Side-chain swaps in a nanobody against a Rhodobacterales toxin

The target was a toxin from Rhodobacterales: MKELVIAPRADADLIGIYDYTSDTWGLDQADKYLDELHGRISGLVTGATVSRSAEEVGPGLRRALAGQHVVFFREDAETVKVVRVLHQRMDLGR

The starting nanobody, numbered sequentially along its chain, was: QVQLQESGGGLVQAGGSLRLSCTTSGRTSRLRILSWFRQAPGEEREFVGAITKNFGSKYYADSVKGRFTISRDNAKNTFYLQMNSLKTEDTAVYYCAASRRLSNPDRTETYAYWGQGTQVTVSS

Folding the sequences together gives this model.
């Protein structure tokens, strides 16, 4: 089974999402949403989370929906590496 | 409503290894960061490292990187600090701590819940 790795930028994205959600809708909603994100991200390792190519954004990049966010990741034989977690209206191109 | 209890401290020679444990109990489902701090006599509490509950992301102080490893056993509600290549300057009381926030894992102000501390003494 592949190792799940959260890159520093993705870790910062997740922290920001949790803090924003907590400040806006309270801790209960933030906890629920983080659990949803965790489930979708973990499903990238197990195959439960459907993903698609994001080659137009970067070489070898893939994307998957997680709630209101898009998880960008790369995958090799040993790892699934989450590189960013961005709101679905955000543009990775800059 | 969250209780933390450290164990595993003791006396060890420089170059040796020791594993600390922190058992969590109570309403632990909303804890997001689990961390270790240490305090030598006359000094402020110093961040050692932290692990996030959801993704297992790990953070370490520069002084311990490569020598200390944090890990977690969800089934036992326990997280660990594996300390290798110990130095005399690692001598301190080690505290585990927990927070419902994800931000600023290296700040004492982040943590609402603390253990009572366990002594680690590294002899030369």
């Amino acid at each position: 089974m592949k190792e799940l790795v959260i890159a520093p930028r993705a870790d910062a994205d997740l922290i920001g999402i949790y803090d924003y959600t907590s400040d806006t809708w309270g801790l209960d909603q933030a906890d629920k949403y983080l659990d949803e994100l965790h489930g979708r991200i973990s499903g990238l390792v197990t195959g439960a989370t459907v993903s698609r190519s994001a080659e137009e954004v970067g070489p070898g990049l893939r994307r998957a929906l997680a709630g209101q966010h898009v998880v960008f990741f790369r995958e090799d034989a040993e790892t699934v590496k989450v590189v960013r977690v961005l709101h679905q209206r955000m543009d990775l191109g800059r | 409503q969250v209780q933390l209890q450290e164990s595993g401290g003791g006396l060890v020679q420089a170059g040796g290894s020791l594993r600390l444990s922190c058992t969590t109990s109570g309403r632990t489902s909303r804890l997001r960061i689990l961390s270790w701090f240490r305090q030598a006599p006359g000094e402020e509490r110093e961040f050692v490292g932290a692990i996030t509950k959801n993704f297992g992301s790990k953070y370490y102080a520069d002084s311990v990187k490569g020598r200390f490893t944090i890990s977690r056993d969800n089934a036992k509600n326990t997280f660990y600090l594996q300390m290798n290549s110990l130095k005399t300057e690692d001598t301190a009381v080690y505290y585990c701590a927990a927070s419902r926030r994800l931000s600023n894992p290296d700040r004492t102000e982040t943590y609402a819940y603390w253990g009572q501390g366990t002594q680690v003494t590294v002899s030369s």

All structures and outcomes below are computed predictions, plausible but never checked by measurement.

1. The first mutant combined the binder swaps R32->T in CDR1 and S57->T in CDR2. Neither old residue had assignable contacts, since the starting design could not be placed reliably on the target. What the pair produced was weaker predicted binding. Placement stayed uncertain, and the starting design remained the running best.

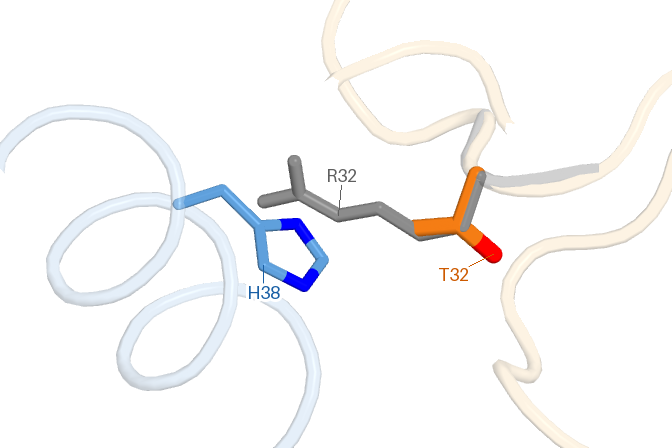
R32->T near target H38, with the old binder overlaid on the new pose, the old side chain gray, the new one orange and target residues blue. Here and below, any dashes link polar atoms that lie close in one sampled model; the text follows the consensus of the predictions, so the two can differ.

2. R100->N and R101->N replaced neighboring CDR3 arginines whose partners were unknown. After these swaps, the binder showed a predicted loss in affinity relative to the running best. No dependable contacts emerged, though losing positive charge may have mattered against a target rich in acidic residues.

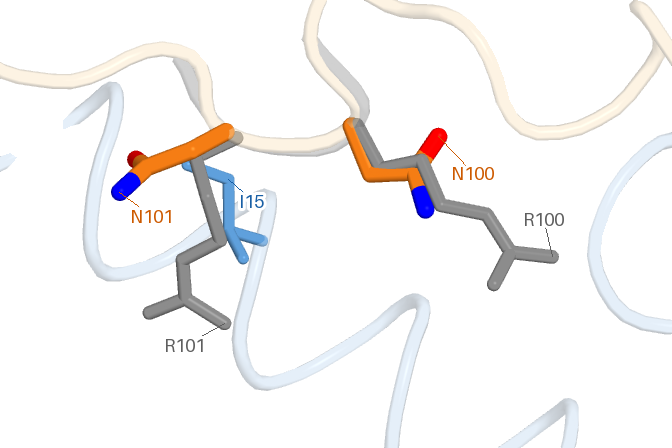
R100->N and R101->N near target I15, with the old binder overlaid on the new pose.

3. S103->N put a larger amide in place of a CDR3 serine with no established partner. Following this swap, the modelled complex showed impaired binding. Its geometry was too uncertain to suggest why.

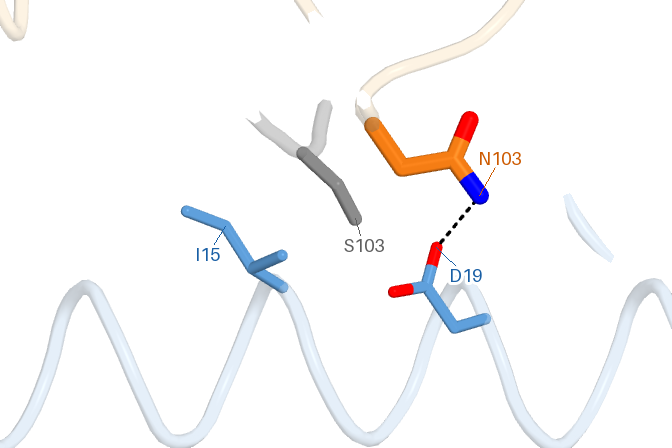
S103->N with target I15 and D19.

4. Y59->V in CDR2 and R101->S in CDR3 shortened two side chains whose contacts were unresolved. The predicted result was weaker binding. The mutant also lacked a trustworthy placement, and neither swap could be blamed separately.

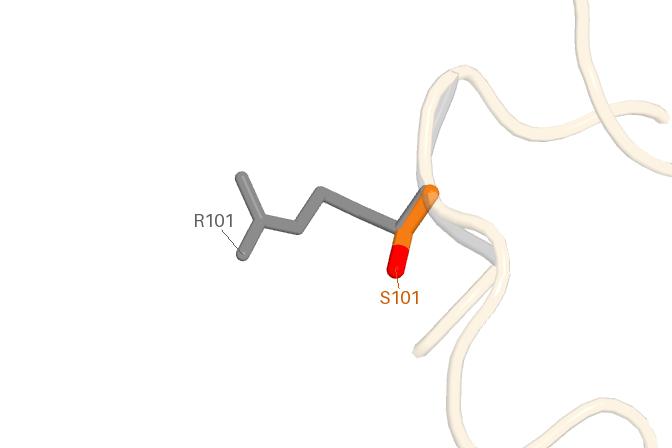
R101->S, with the old binder overlaid on the new pose and no target residue close enough to draw.

5. E109->D shortened an acidic CDR3 side chain, again without known contacts. Afterward, the binder's computed affinity was about level with the running best. The swap preserved the charge, left the placement unsettled and was not kept.

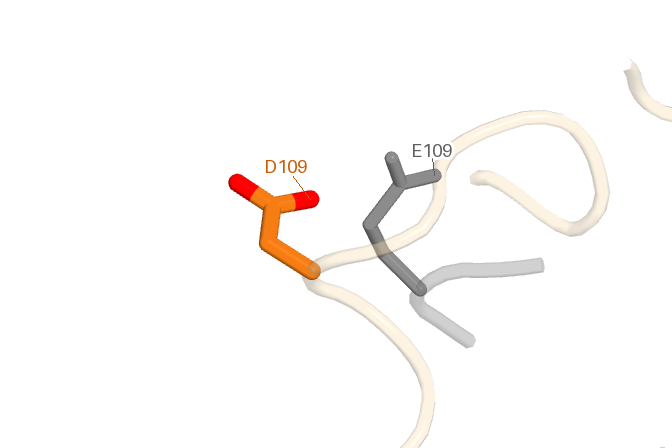
E109->D, with no target residue in range.

6. N54->R introduced a long, positive side chain at a CDR2 position whose surroundings were undetermined. Following the swap, the complex was predicted to bind less well. There was still no reliable interface to explain the loss.

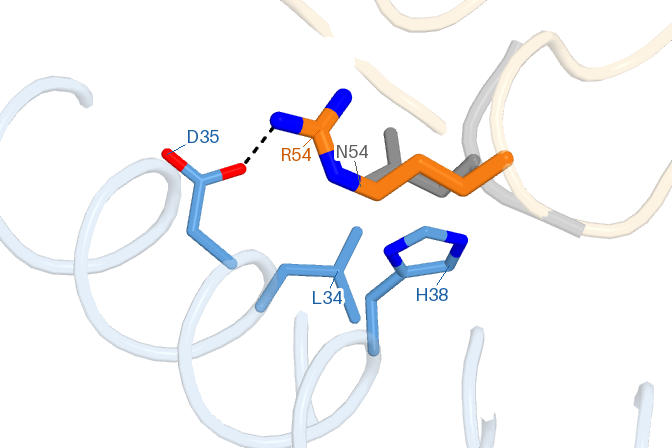
N54->R with target L34, D35 and H38.

7. R32->W and S103->Y put aromatic rings at two positions with no defined partners. What they produced was weaker modelled binding. Neither ring gained credible contacts, and the starting design stayed the running best.

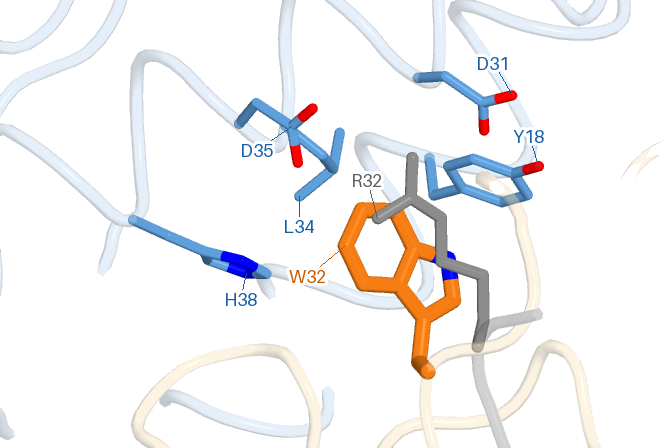
R32->W with target Y18, D31, L34, D35 and H38.

8. L102->Y came together with E109->D in CDR3, where the old contacts were unknown. After these swaps, the binder showed a large predicted gain in affinity, and both were carried forward. It now adopted a well-defined pose, with Y102 hydrogen-bonded to target D11 and nestled against target L14, I15, Y18 and L34. Binder D109 made no lasting contact, and that swap alone had changed little, so the tyrosine was probably responsible. Its ring could cover a nonpolar helical surface while its hydroxyl reached an aspartate, a combination leucine cannot offer.

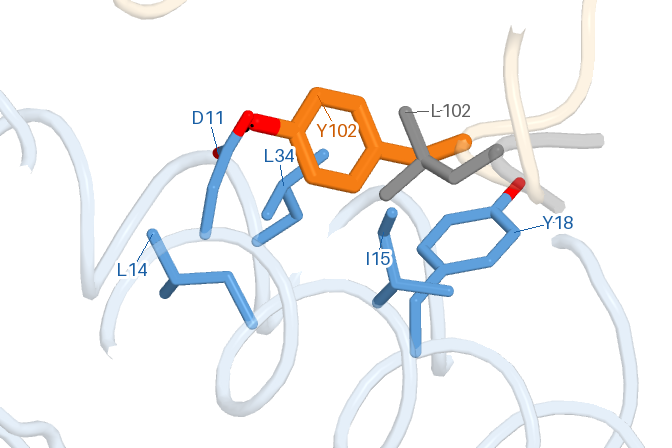
L102->Y with target D11, L14, I15, Y18 and L34.

9. K53->W replaced a CDR2 lysine that had no persistent contact with the target. Following the swap, the complex showed severely impaired predicted binding. The tryptophan found no steady partner either, so direct contacts did not explain the drop.

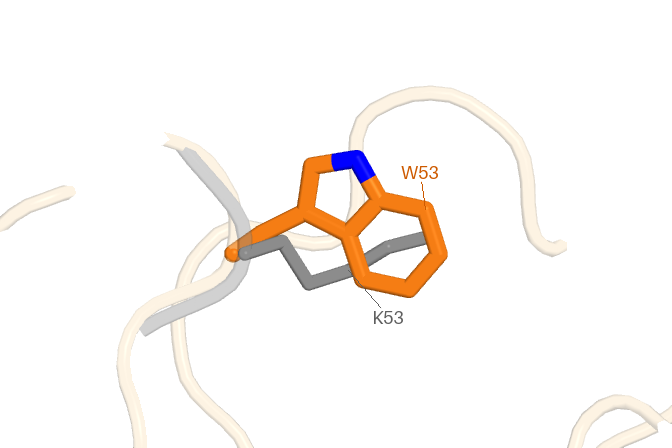
K53->W, with no target residue near enough to show.

10. T108->P changed a CDR3 threonine that likewise had no steady target partner. It produced weaker computed binding. The proline did not engage the target, but binder Y59 and Y102 both lost their hydrogen bonds to target D11, while binder N54 came to rest on target L34. Proline restricts the backbone and may have shifted the interface from a distance.

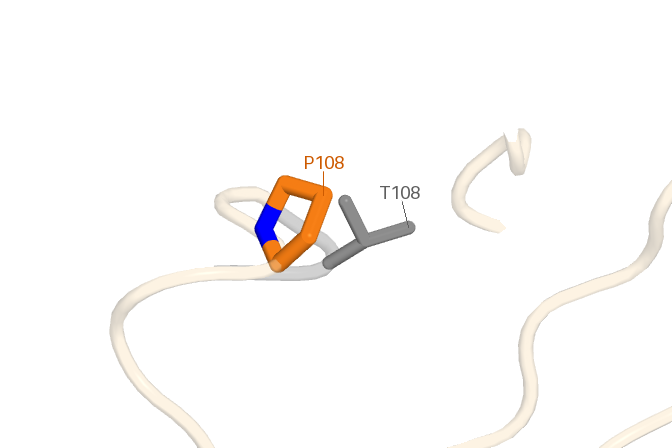
T108->P, with no target residue in range.

11. Y102->N removed the ring that lay against target L14, I15, Y18 and L34, along with the hydroxyl bonded to D11. Afterward, predicted affinity fell far below that of the running best. The binder could no longer be placed reliably, suggesting that a small polar group could not anchor it on this largely nonpolar patch.

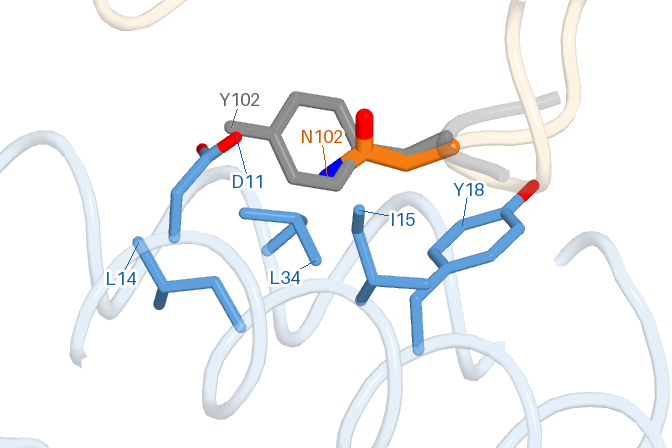
Y102->N with target D11, L14, I15, Y18 and L34.

12. R100->F replaced an arginine that only grazed target Y18, L27 and D31. Following the swap, the modelled complex showed impaired binding. The phenylalanine merely brushed Y18 and D31, and binder Y102 lost its hydrogen bond to target D11. The swap apparently gave up positive charge near an aspartate without gaining useful packing.

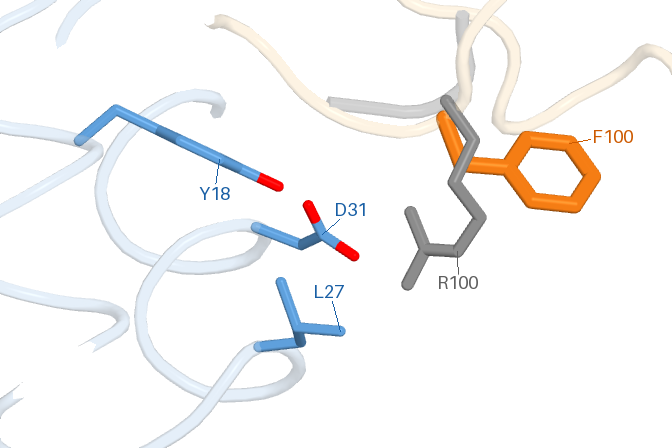
R100->F with target Y18, L27 and D31.

13. Y102->M put a flexible, nonpolar chain in place of the tyrosine that linked target D11 with the patch around L14. What it produced was much weaker predicted binding. The pose again became uncertain, so hydrophobicity alone seemed insufficient here, as it had with the original leucine.

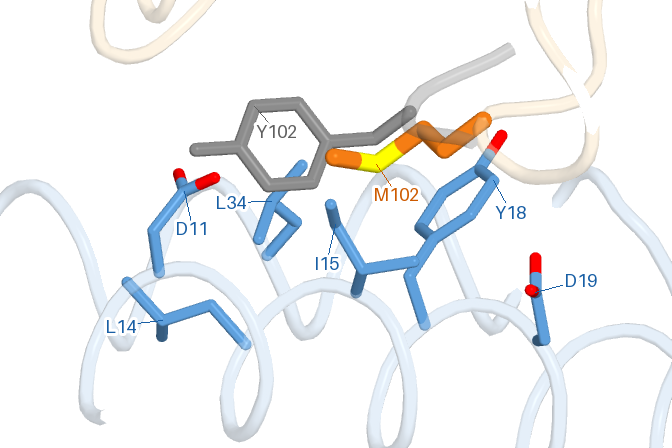
Y102->M with target D11, L14, I15, Y18, D19 and L34.

14. Y59->K and S103->F replaced a tyrosine hydrogen-bonded to target D11 and a serine that skimmed target I15 and D19. After these swaps, the binder showed a large loss in computed affinity. It sat differently, with F103 against target L4, I6, L14, H38 and I41, and K59 lacking a stable partner. The new ring may have competed for the surface that binder F55 occupied in the running best, but the two swaps' effects could not be separated.

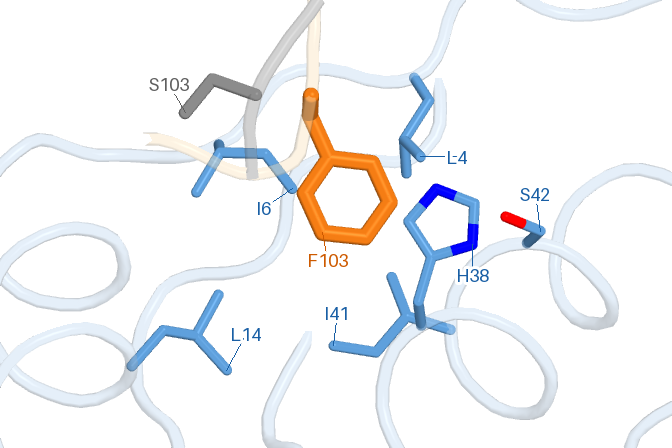
S103->F with target L4, I6, L14, H38, I41 and S42, the old binder overlaid on the new pose.

15. F55->L shrank a CDR2 side chain seated among target I6, L14, L34, H38 and I41. Following the swap, predicted binding was greatly impaired. Leucine kept I6, H38 and I41 but no longer packed against L14 or L34. Binder N54 also lost its backbone hydrogen bond to target H38, although binder Y102 gained contact with that histidine. The broad aromatic ring probably spanned this patch better.

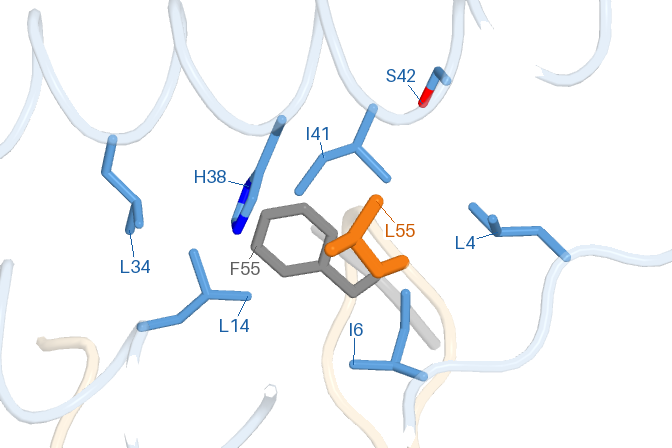
F55->L with target L4, I6, L14, L34, H38, I41 and S42.

16. R32->S removed an arginine that formed salt bridges with target D31 and D35 and leaned on D31 and L34. The result was weaker modelled binding. Serine made only glancing contact with target Y18. Elsewhere, binder N54 reached target L34, and binder R100 met target L27 and formed a salt bridge with D28. These gains apparently did not repay the lost charge pairing.

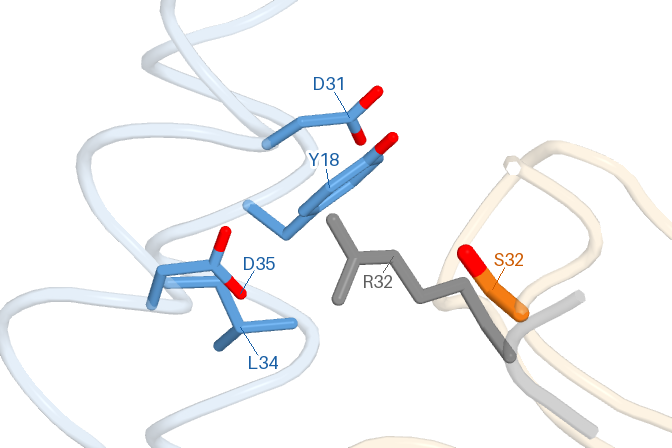
R32->S with target Y18, D31, L34 and D35.

17. N54->P replaced an asparagine that hydrogen-bonded to target D35 and held target H38 through packing and a backbone hydrogen bond. After the swap, the binder showed a large predicted gain in affinity and became the running best. Proline gave up those hydrogen bonds and packed against target L34 and H38. Its compact ring may have suited that surface and stiffened the loop beside binder F55, unlike asparagine or the flexible arginine tried earlier. Exposed hydrogen bonds often contribute little, because water competes for them.

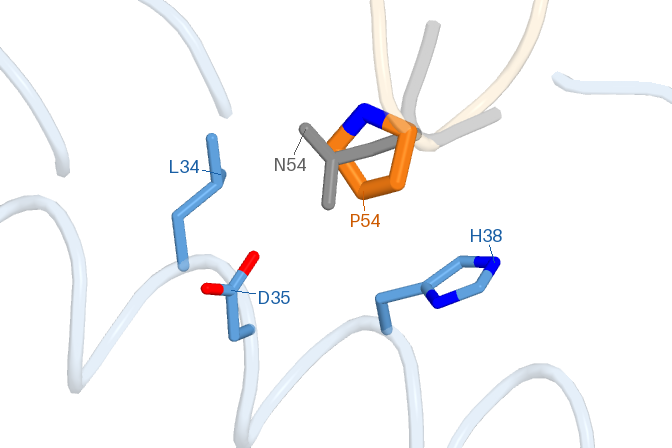
N54->P with target L34, D35 and H38.

18. Y102->M was next made with P54 in place, where the tyrosine hydrogen-bonded to target D11 and pressed against D11, L14, I15, Y18 and L34. Following the swap, the complex showed sharply impaired computed binding. Methionine retained only I15, Y18 and L34. Binder R32 gained contact with target Y18 but lost its salt bridge to D35 and its hydrogen bond to the D31 backbone, while binder R101 left target L27. The tyrosine seemed to help position its neighbors as well.

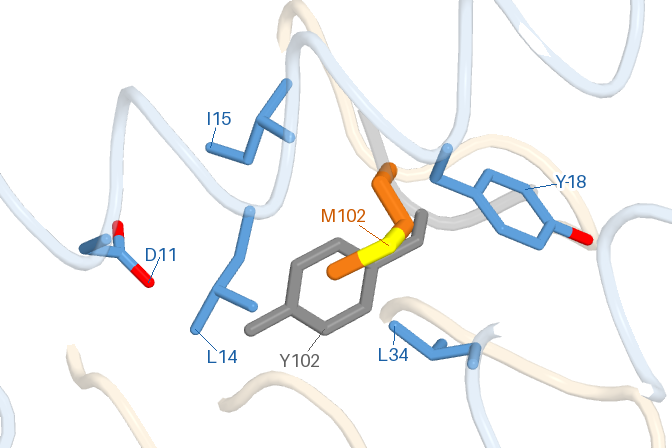
Y102->M with target D11, L14, I15, Y18 and L34.

19. S57->M accompanied Y102->M, replacing a serine that lightly touched target I6 and D11 as well as that same tyrosine. What the pair produced was far weaker predicted binding. Binder M57 rested on I6 and D11, while M102 again reached only target I15, Y18 and L34. Binder R30, R32 and S103 gained contacts with target D31, Y18 and D19, respectively. However, binder R32 lost its bond to the target D31 backbone, and binder F55 and R101 parted from target L34 and L27. The added contacts apparently could not stand in for the tyrosine.

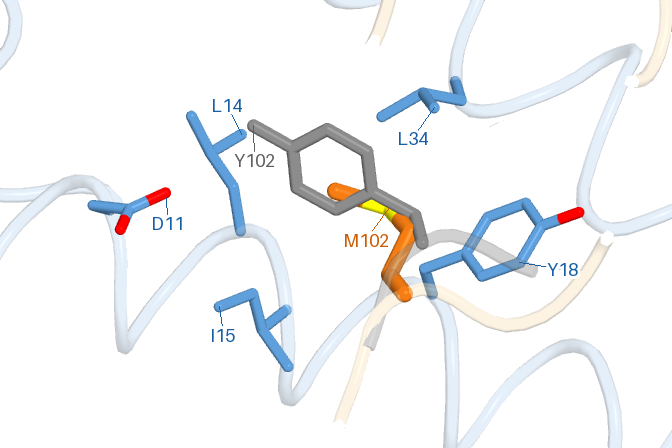
Y102->M in the double mutant, with target D11, L14, I15, Y18 and L34.

The best design overall was mutant 17, which carried N54->P, L102->Y and E109->D and was predicted to bind far better than the start: QVQLQESGGGLVQAGGSLRLSCTTSGRTSRLRILSWFRQAPGEEREFVGAITKPFGSKYYADSVKGRFTISRDNAKNTFYLQMNSLKTEDTAVYYCAASRRYSNPDRTDTYAYWGQGTQVTVSS

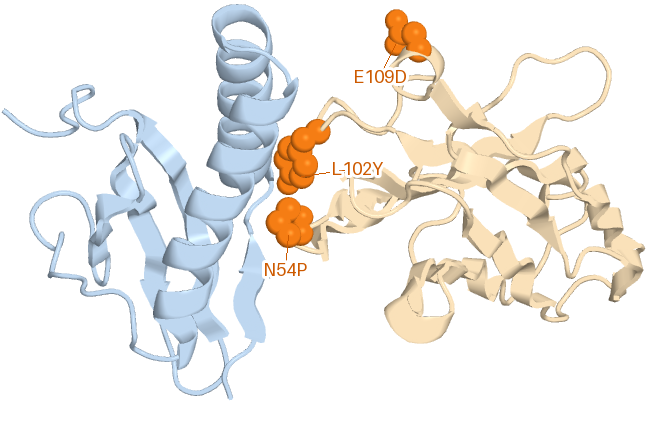
The whole final complex, with the target pale blue, the binder pale orange and side chains that differ from the start as orange spheres.

For this target, the predictions favored an aromatic center with positive charge alongside it. Binder position 102 called for tyrosine, covering target L14, I15, Y18 and L34 and joining binder Y59 in hydrogen bonding to target D11. Position 55 favored phenylalanine across target I6, L14, L34, H38 and I41, supported by proline at binder position 54. Arginines matched the acidic flank: in the final model, binder R32 paired with target D31 and D35, binder R30 and R100 paired with target D28 and D31, and binder R101 lay against target L27.

The predictions disfavored trading the rings at binder positions 55 and 102 for smaller side chains, or giving up the arginines at 32 and 100. They also argued against tryptophan at 53 and proline at 108, even though neither binder position made steady contact with the target.